# Swapping side chains on a minibinder for a Micromonospora oxidase-family protein

The surface in question is made mostly of β-strands and their neighbouring loops, with a mix of nonpolar, polar and charged side chains. It belongs to a pyridoxamine 5'-phosphate oxidase family protein from Micromonospora, and the sequence shown may be just one domain.

Target: MQLSRARSIIAKSRGCVLATWRPDGSLQLNPVVPVLGDDGSVLVATRAGAYKIKNILANPRVSLCVYPPTPDDTDWAQIDGSATVDRSASATAQIVFYYERANSKKLMPATVRDLCDRGELALIRVRLESAVPE

Starting binder, 65 residues: DDDDDEEESPEVRKLLEKFIERILKKNGFPPSRISKILKAFRNSGMPVKSFFRFISKILKKHKNH

The two are predicted to dock like this:
């Protein structure tokens, strides 16, 4: 699968599973809402203390299983990539952007900014490296 | 584990079976063991988070063997 097609699947998706690796070599799988960033990366915002954050800081290798938005859609992708974590003040605008598109949490922008100011949110940015249809 | 995770649907459960199958294959699990793991998940109706914990434990033991 071309990465351009994987990005189009991400843009219409409302959910995926993020796979991260614990330091002991075990796997953590988390359902998350993916948002396509302006640079073609995948964004996931979460609590700064989450296990997925700790896992990525120790091992940046991640995988995503991105589902179609409806049962009748057959467009899904499995994506391999590398992730970074941004907890800095410069991430606030991108975290607000994330929550505006990931409506499942329905947080107001002012609430999101306040959580960022308190250091309670972090941004995961996944650089896509390969994608497969199965 | 993480409190901002999304709820699941039956369609999501099917896709997760495929995703887990691929991860287990990449980590050297034989097809018969993969089939048993996926059948147990499908037949039990266990929550996805419980299945993820189970898979994590299996992968940890497998990598340490």
């Amino acid at each position: 699968m071309q990465l351009s097609r994987a990005r189009s699947i991400i843009a219409k998706s409302r959910g995926c599973v993020l796979a991260t690796w614990r330091p002991d070599g075990s796997l953590q799988l988390n359902p998350v809402v993916p948002v396509l960033g302006d640079d073609g990366s995948v964004l996931v915002a979460t609590r700064a203390g989450a296990y997925k954050i700790k896992n990525i800081l120790a091992n940046p290798r991640v995988s995503l299983c991105v589902y179609p938005p409806t049962p009748d859609d057959t467009d899904w992708a499995q994506i391999d990539g590398s992730a970074t974590v941004d907890r800095s003040a410069s991430a606030t605008a991108q975290i607000v952007f994330y929550y505006e598109r990931a409506n499942s949490k329905k947080l107001m922008p002012a609430t999101v900014r306040d959580l960022c100011d308190r250091g309670e949110l972090a941004l995961i940015r996944v650089r896509l490296e390969s994608a497969v249809p199965e | 584990d993480d409190d901002d995770d999304e709820e699941e649907s039956p369609e999501v459960r099917k896709l997760l079976e495929k995703f887990i199958e691929r991860i287990l294959k990449k980590n050297g699990f034989p097809p018969s063991r993969i089939s048993k793991i996926l059948k147990a998940f499908r037949n039990s109706g266990m929550p996805v988070k419980s299945f993820f914990r189970f898979i994590s434990k299996i992968l940890k033991k497998h990598k340490n063997h």

Every structure here, and every verdict on whether binding rises, falls or holds, comes from computation rather than experiment. Each mutant is compared with the parent, the best design so far. The starting binder cannot be placed reliably on the target.

## D4H

Predict the consequence of D4H for target engagement.

Result: Probably weaker engagement. Histidine replaces an acid in the binder's N-terminal loop. Neither version docks convincingly, so no contact explains the drop.

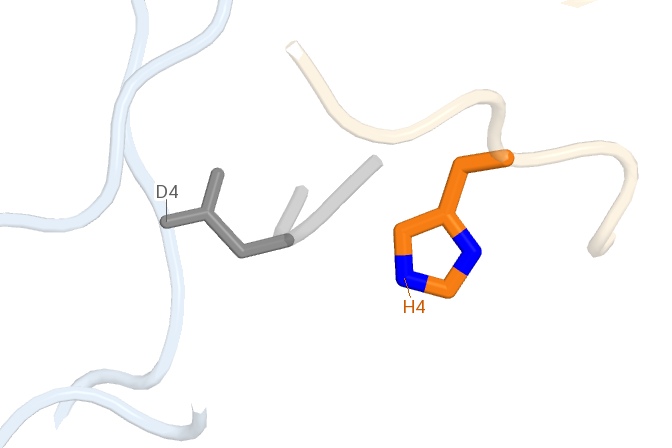
D4H, with no target residue close enough to draw; close-ups show the old side chain in gray, the new in orange and target residues in blue. Each close-up shows one of several predicted models, with close polar atoms joined by dashes; the text counts only contacts that most of the models share.

## L16H + R22I

Can you tell me whether L16H + R22I improves or worsens binding?

Result: It is predicted to worsen it. The binder's first helix loses a nonpolar side chain at one position and gains one at another. The pose stays uncertain, and neither swap can be singled out.

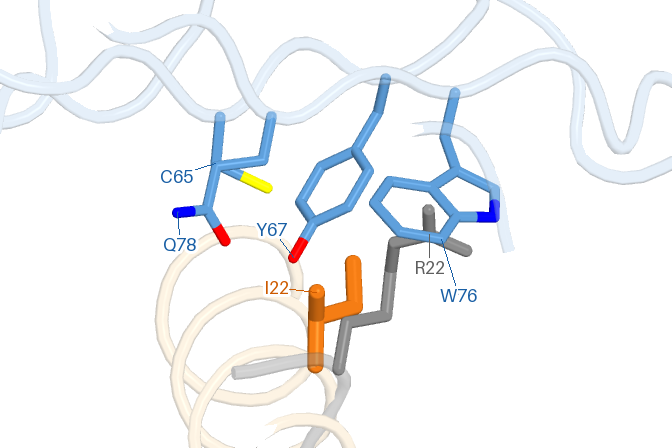
R22I, with target Cys65, Tyr67, Trp76 and Gln78.

## D2E

Would the D2E mutant bind better or worse than the parent?

Result: Worse, by prediction. This loop side chain keeps its charge and grows by one carbon, but there is no dependable interface to interpret.

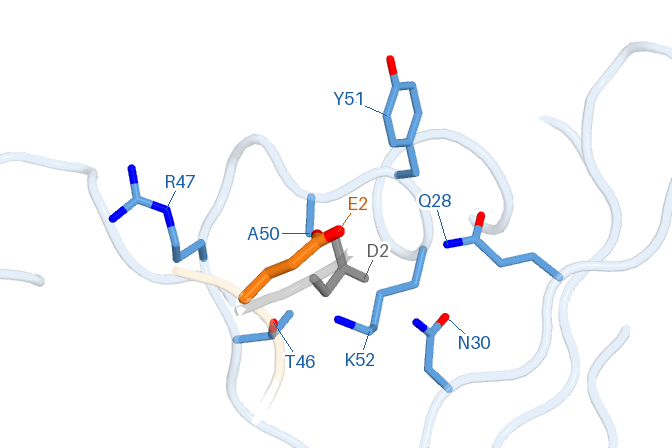
D2E, with target residues including Thr46, Arg47 and Lys52.

## E6K + L15R

What should E6K + L15R do to target engagement?

Result: Probably weaken it. Both swaps add positive charge, one in the N-terminal loop and one in the first helix. The binder still has no settled placement, leaving the cause open.

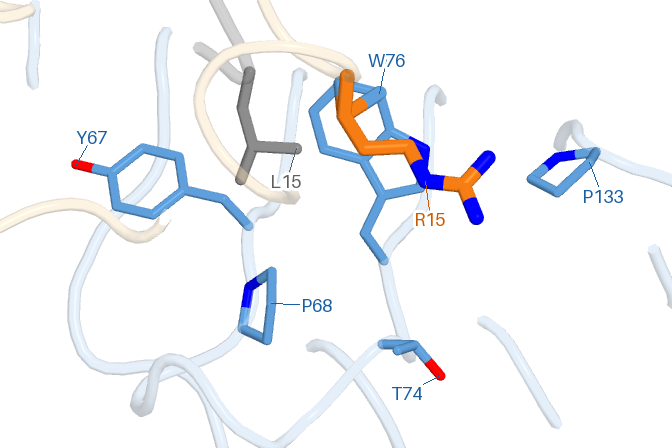
L15R, with target residues including Tyr67, Pro68 and Trp76.

## D5P + S56A

Does D5P + S56A improve or worsen binding?

Result: It worsens predicted binding. Proline restricts the N-terminal loop and alanine removes a hydroxyl from the third helix, but without a trustworthy pose neither can be blamed.

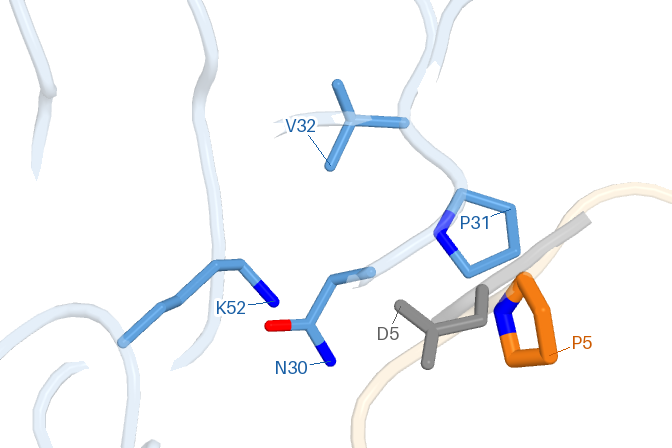
D5P, with target Asn30, Pro31, Val32 and Lys52.

## D2Y

Would D2Y bind better or worse than the parent?

Result: Worse, the modelling suggests. An aromatic ring replaces the loop's acid and the docking remains unresolved. The starting binder is still the parent.

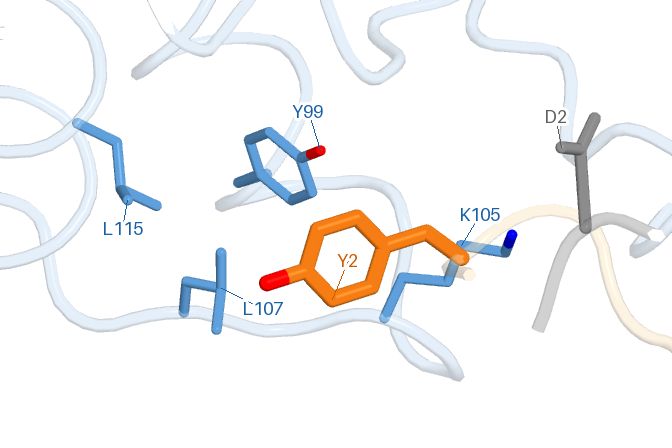
D2Y, with target Tyr99, Lys105, Leu107 and Leu115.

## E11Y

Predict the consequence of E11Y for target engagement.

Result: Probably much stronger engagement. Where the glutamate version had no reliable pose, Tyr11 in the first helix now rests against target Pro71. Aromatic rings pack well against proline, so this may give the helix an anchor that a flexible acid cannot. The mutant becomes the parent.

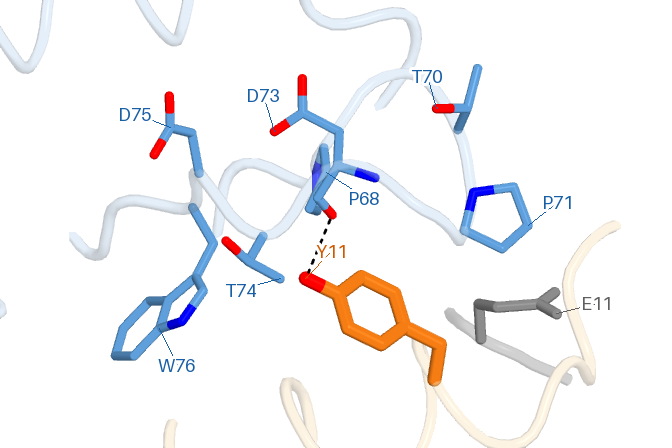
E11Y, with target residues including Pro68, Pro71, Thr74 and Trp76.

## D4E

Can you tell me whether D4E improves or worsens binding?

Result: It is predicted to worsen it greatly. Binder Asp4 has no consistent target contact in the parent, yet lengthening it leaves the whole pose in doubt. The contacts do not explain this sensitivity.

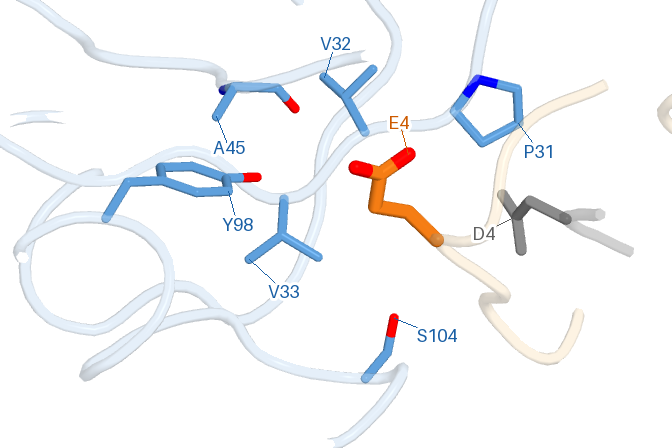
D4E laid onto the parent's pose, with target residues including Pro31, Val32 and Val33.

## D3S

Would D3S bind better or worse than the parent?

Result: Neither; the prediction is about the same. Neither aspartate nor serine at this loop position holds a steady contact with the target, which fits the lack of effect. The parent keeps Asp3.

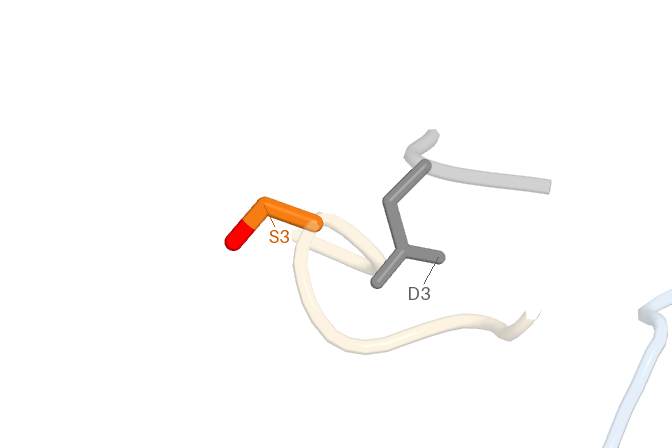
D3S, with no target residue close enough to draw.

## S56A + L59Q

What should S56A + L59Q do to target engagement?

Result: Probably strengthen it. Both positions lie in the third helix. Binder Ser56 hydrogen-bonds to the backbone of target Leu27, whereas Ala56 only grazes target Arg22. Binder Gln59 takes over the bond to that backbone, keeps leucine's packing on target Leu27 and adds target Ser26. Glutamine suits a strand edge because its carbon chain can pack while its amide bonds.

The pose also shifts. Binder Leu24 gains target Leu27, and binder Phe29 gains target Trp21. Binder Leu15 and Phe19 leave target Tyr67 and Val17, respectively, and binder Lys60 loses its salt bridge to target Asp24. Neither swap can take the credit alone, and both are carried forward.

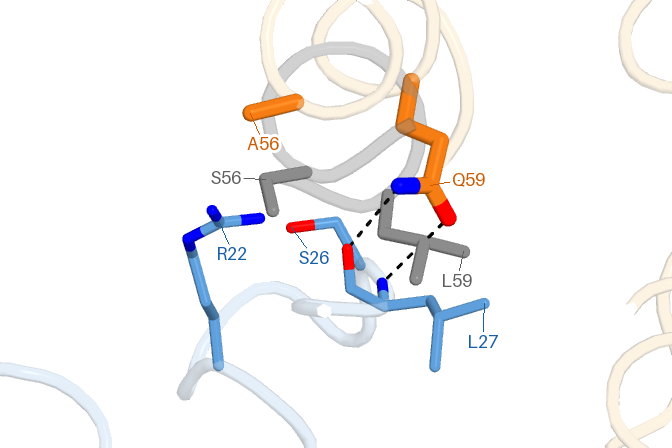
S56A + L59Q, with target Arg22, Ser26 and Leu27.

## L15I

Does L15I improve or worsen binding?

Result: Neither; it looks neutral in the model. Binder Leu15, in the first helix, packs against target Pro68 and Trp76, and its backbone hydrogen-bonds to target Gln78. Isoleucine keeps only the Trp76 contact, so a nonpolar group there may be enough. Leucine stays.

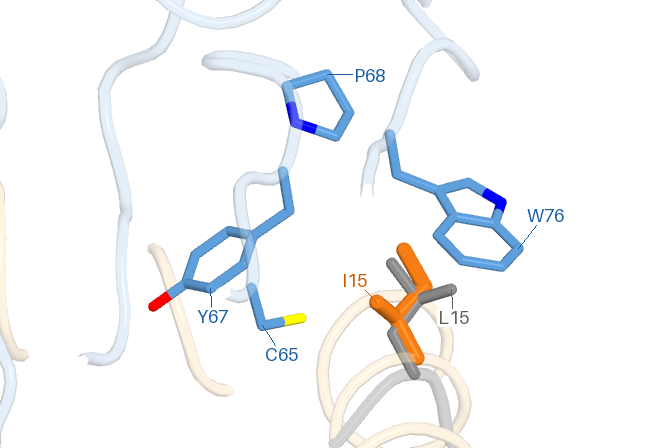
L15I, with target Cys65, Tyr67, Pro68 and Trp76.

## L16R

Would L16R bind better or worse than the parent?

Result: Far worse, by prediction. Binder Leu16 sits on target Val17, Cys65 and Tyr67, and with arginine the binder can no longer be placed reliably. This largely nonpolar patch probably cannot accommodate a long, charged side chain.

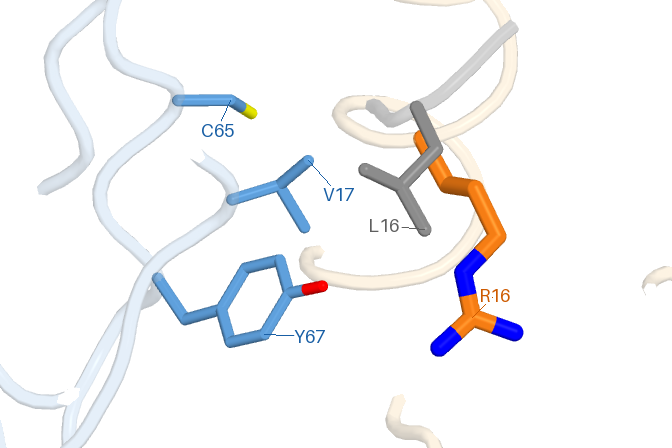
L16R laid onto the parent's pose, with target Val17, Cys65 and Tyr67.

## L15E

Predict the consequence of L15E for target engagement.

Result: Probably weaker engagement. Of leucine's contacts, glutamate keeps only target Trp76. Isoleucine did the same without penalty, so the likelier cost is putting a charge against the ring. The pose also moves: binder Leu16 leaves target Tyr67, while binder Asp2 reaches target Ala50 and Tyr51.

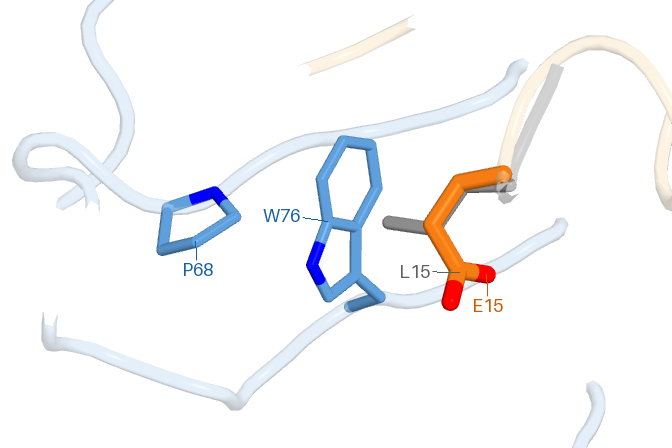
L15E, with target Pro68 and Trp76.

## I20H

Can you tell me whether I20H improves or worsens binding?

Result: It is predicted to worsen it sharply. Binder Ile20, in the first helix, packs on target Leu29, but histidine merely brushes target Leu27. In the shifted pose, binder Leu15, Leu16 and Leu24 lose contacts with target Gln78, Tyr67 and Leu27, respectively, and new contacts from binder Asp2 do not compensate. A flat, polar ring seems to unseat the helix.

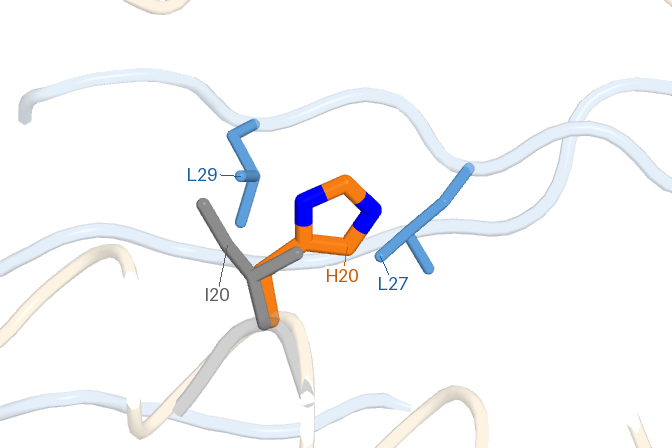
I20H, with target Leu27 and Leu29.

## E6I

Would E6I bind better or worse than the parent?

Result: Better, the modelling suggests. Binder Glu6 has no lasting contact, whereas Ile6 packs on target Pro31 and Tyr67. Binder Asp2 also gains hydrogen bonds to target Thr46 and the Arg47 backbone, although binder Leu16 loses target Tyr67. A nonpolar foothold plausibly helps pin the N-terminal loop down. This mutant becomes the parent.

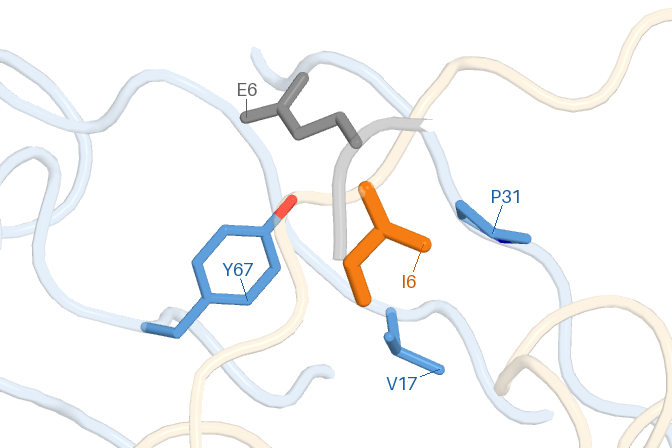
E6I, with target Val17, Pro31 and Tyr67.

## N27Q + F29Y

What should N27Q + F29Y do to target engagement?

Result: Probably leave it about the same. Binder Gln27, near the end of the first helix, packs on target Trp21 just as asparagine does. In the following loop, Tyr29 trades phenylalanine's packing on that tryptophan for a hydrogen bond to the backbone of target Gly25. The exchange may simply balance out, and neither swap is kept.

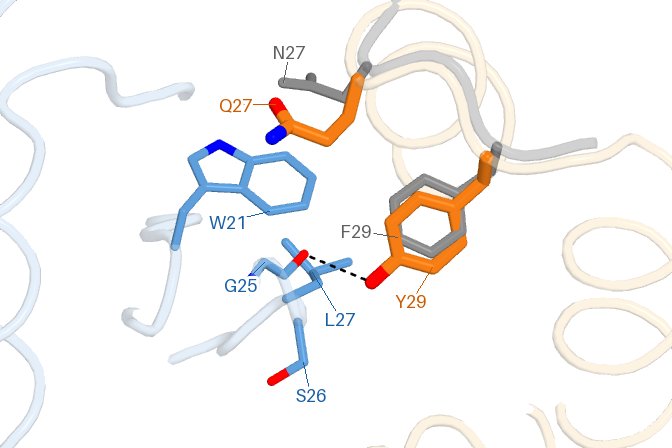
N27Q + F29Y, with target Trp21, Gly25, Ser26 and Leu27.

## K26R

Does K26R improve or worsen binding?

Result: Neither; it looks neutral in the model. Lysine and arginine both form a salt bridge from the first helix to target Asp80, so either positive group appears to serve. Lysine stays.

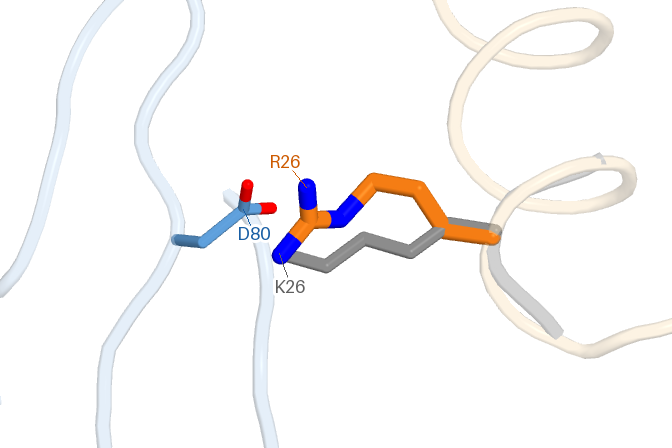
K26R, with target Asp80.

## What the target wants from a binder

The best design carries E6I + E11Y + S56A + L59Q. Its predicted binding is far better than the starting binder's, and its interface is modelled with confidence.

Final binder: DDDDDIEESPYVRKLLEKFIERILKKNGFPPSRISKILKAFRNSGMPVKSFFRFIAKIQKKHKNH

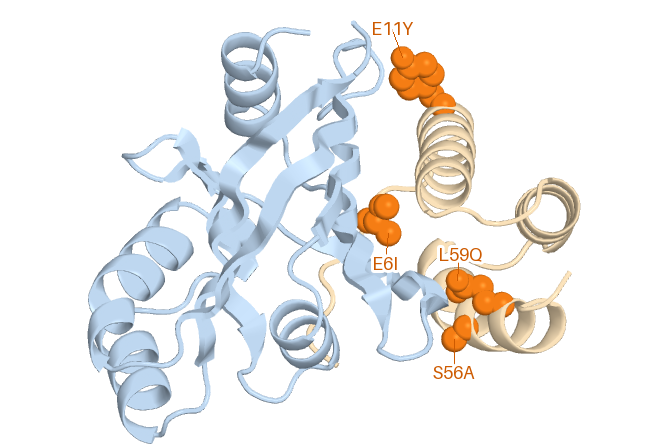
The final complex, with the target in pale blue, the binder in pale orange and side chains that differ from the start as orange spheres.

The predictions favor a first helix with a nonpolar face against the target's strands. Binder Tyr11 brings the largest gain, and in the final model it packs on target Pro68 and Trp76 and hydrogen-bonds to the Thr74 backbone. Binder position 15 accepts leucine or isoleucine against target Trp76. Binder Leu16 covers target Val17 and Cys65, and binder Ile20 covers target Leu29. Binder Phe19, Ile23, Leu24 and third-helix Phe52 extend this nonpolar contact, though they were never swapped.

Around that core, the models favor isoleucine at binder position 6 against target Pro31 and Tyr67, and the Ala56 and Gln59 pair, with the glutamine bonded to the backbone of target Leu27. Either lysine or arginine suits binder position 26, facing target Asp80, which binder Arg22 also reaches. In the final model, binder Asp2 and Asp4 form salt bridges with target Lys52 and Lys105, respectively.

The predictions argue against charge at binder positions 15 and 16, histidine at position 20, and lengthening binder Asp4 to glutamate.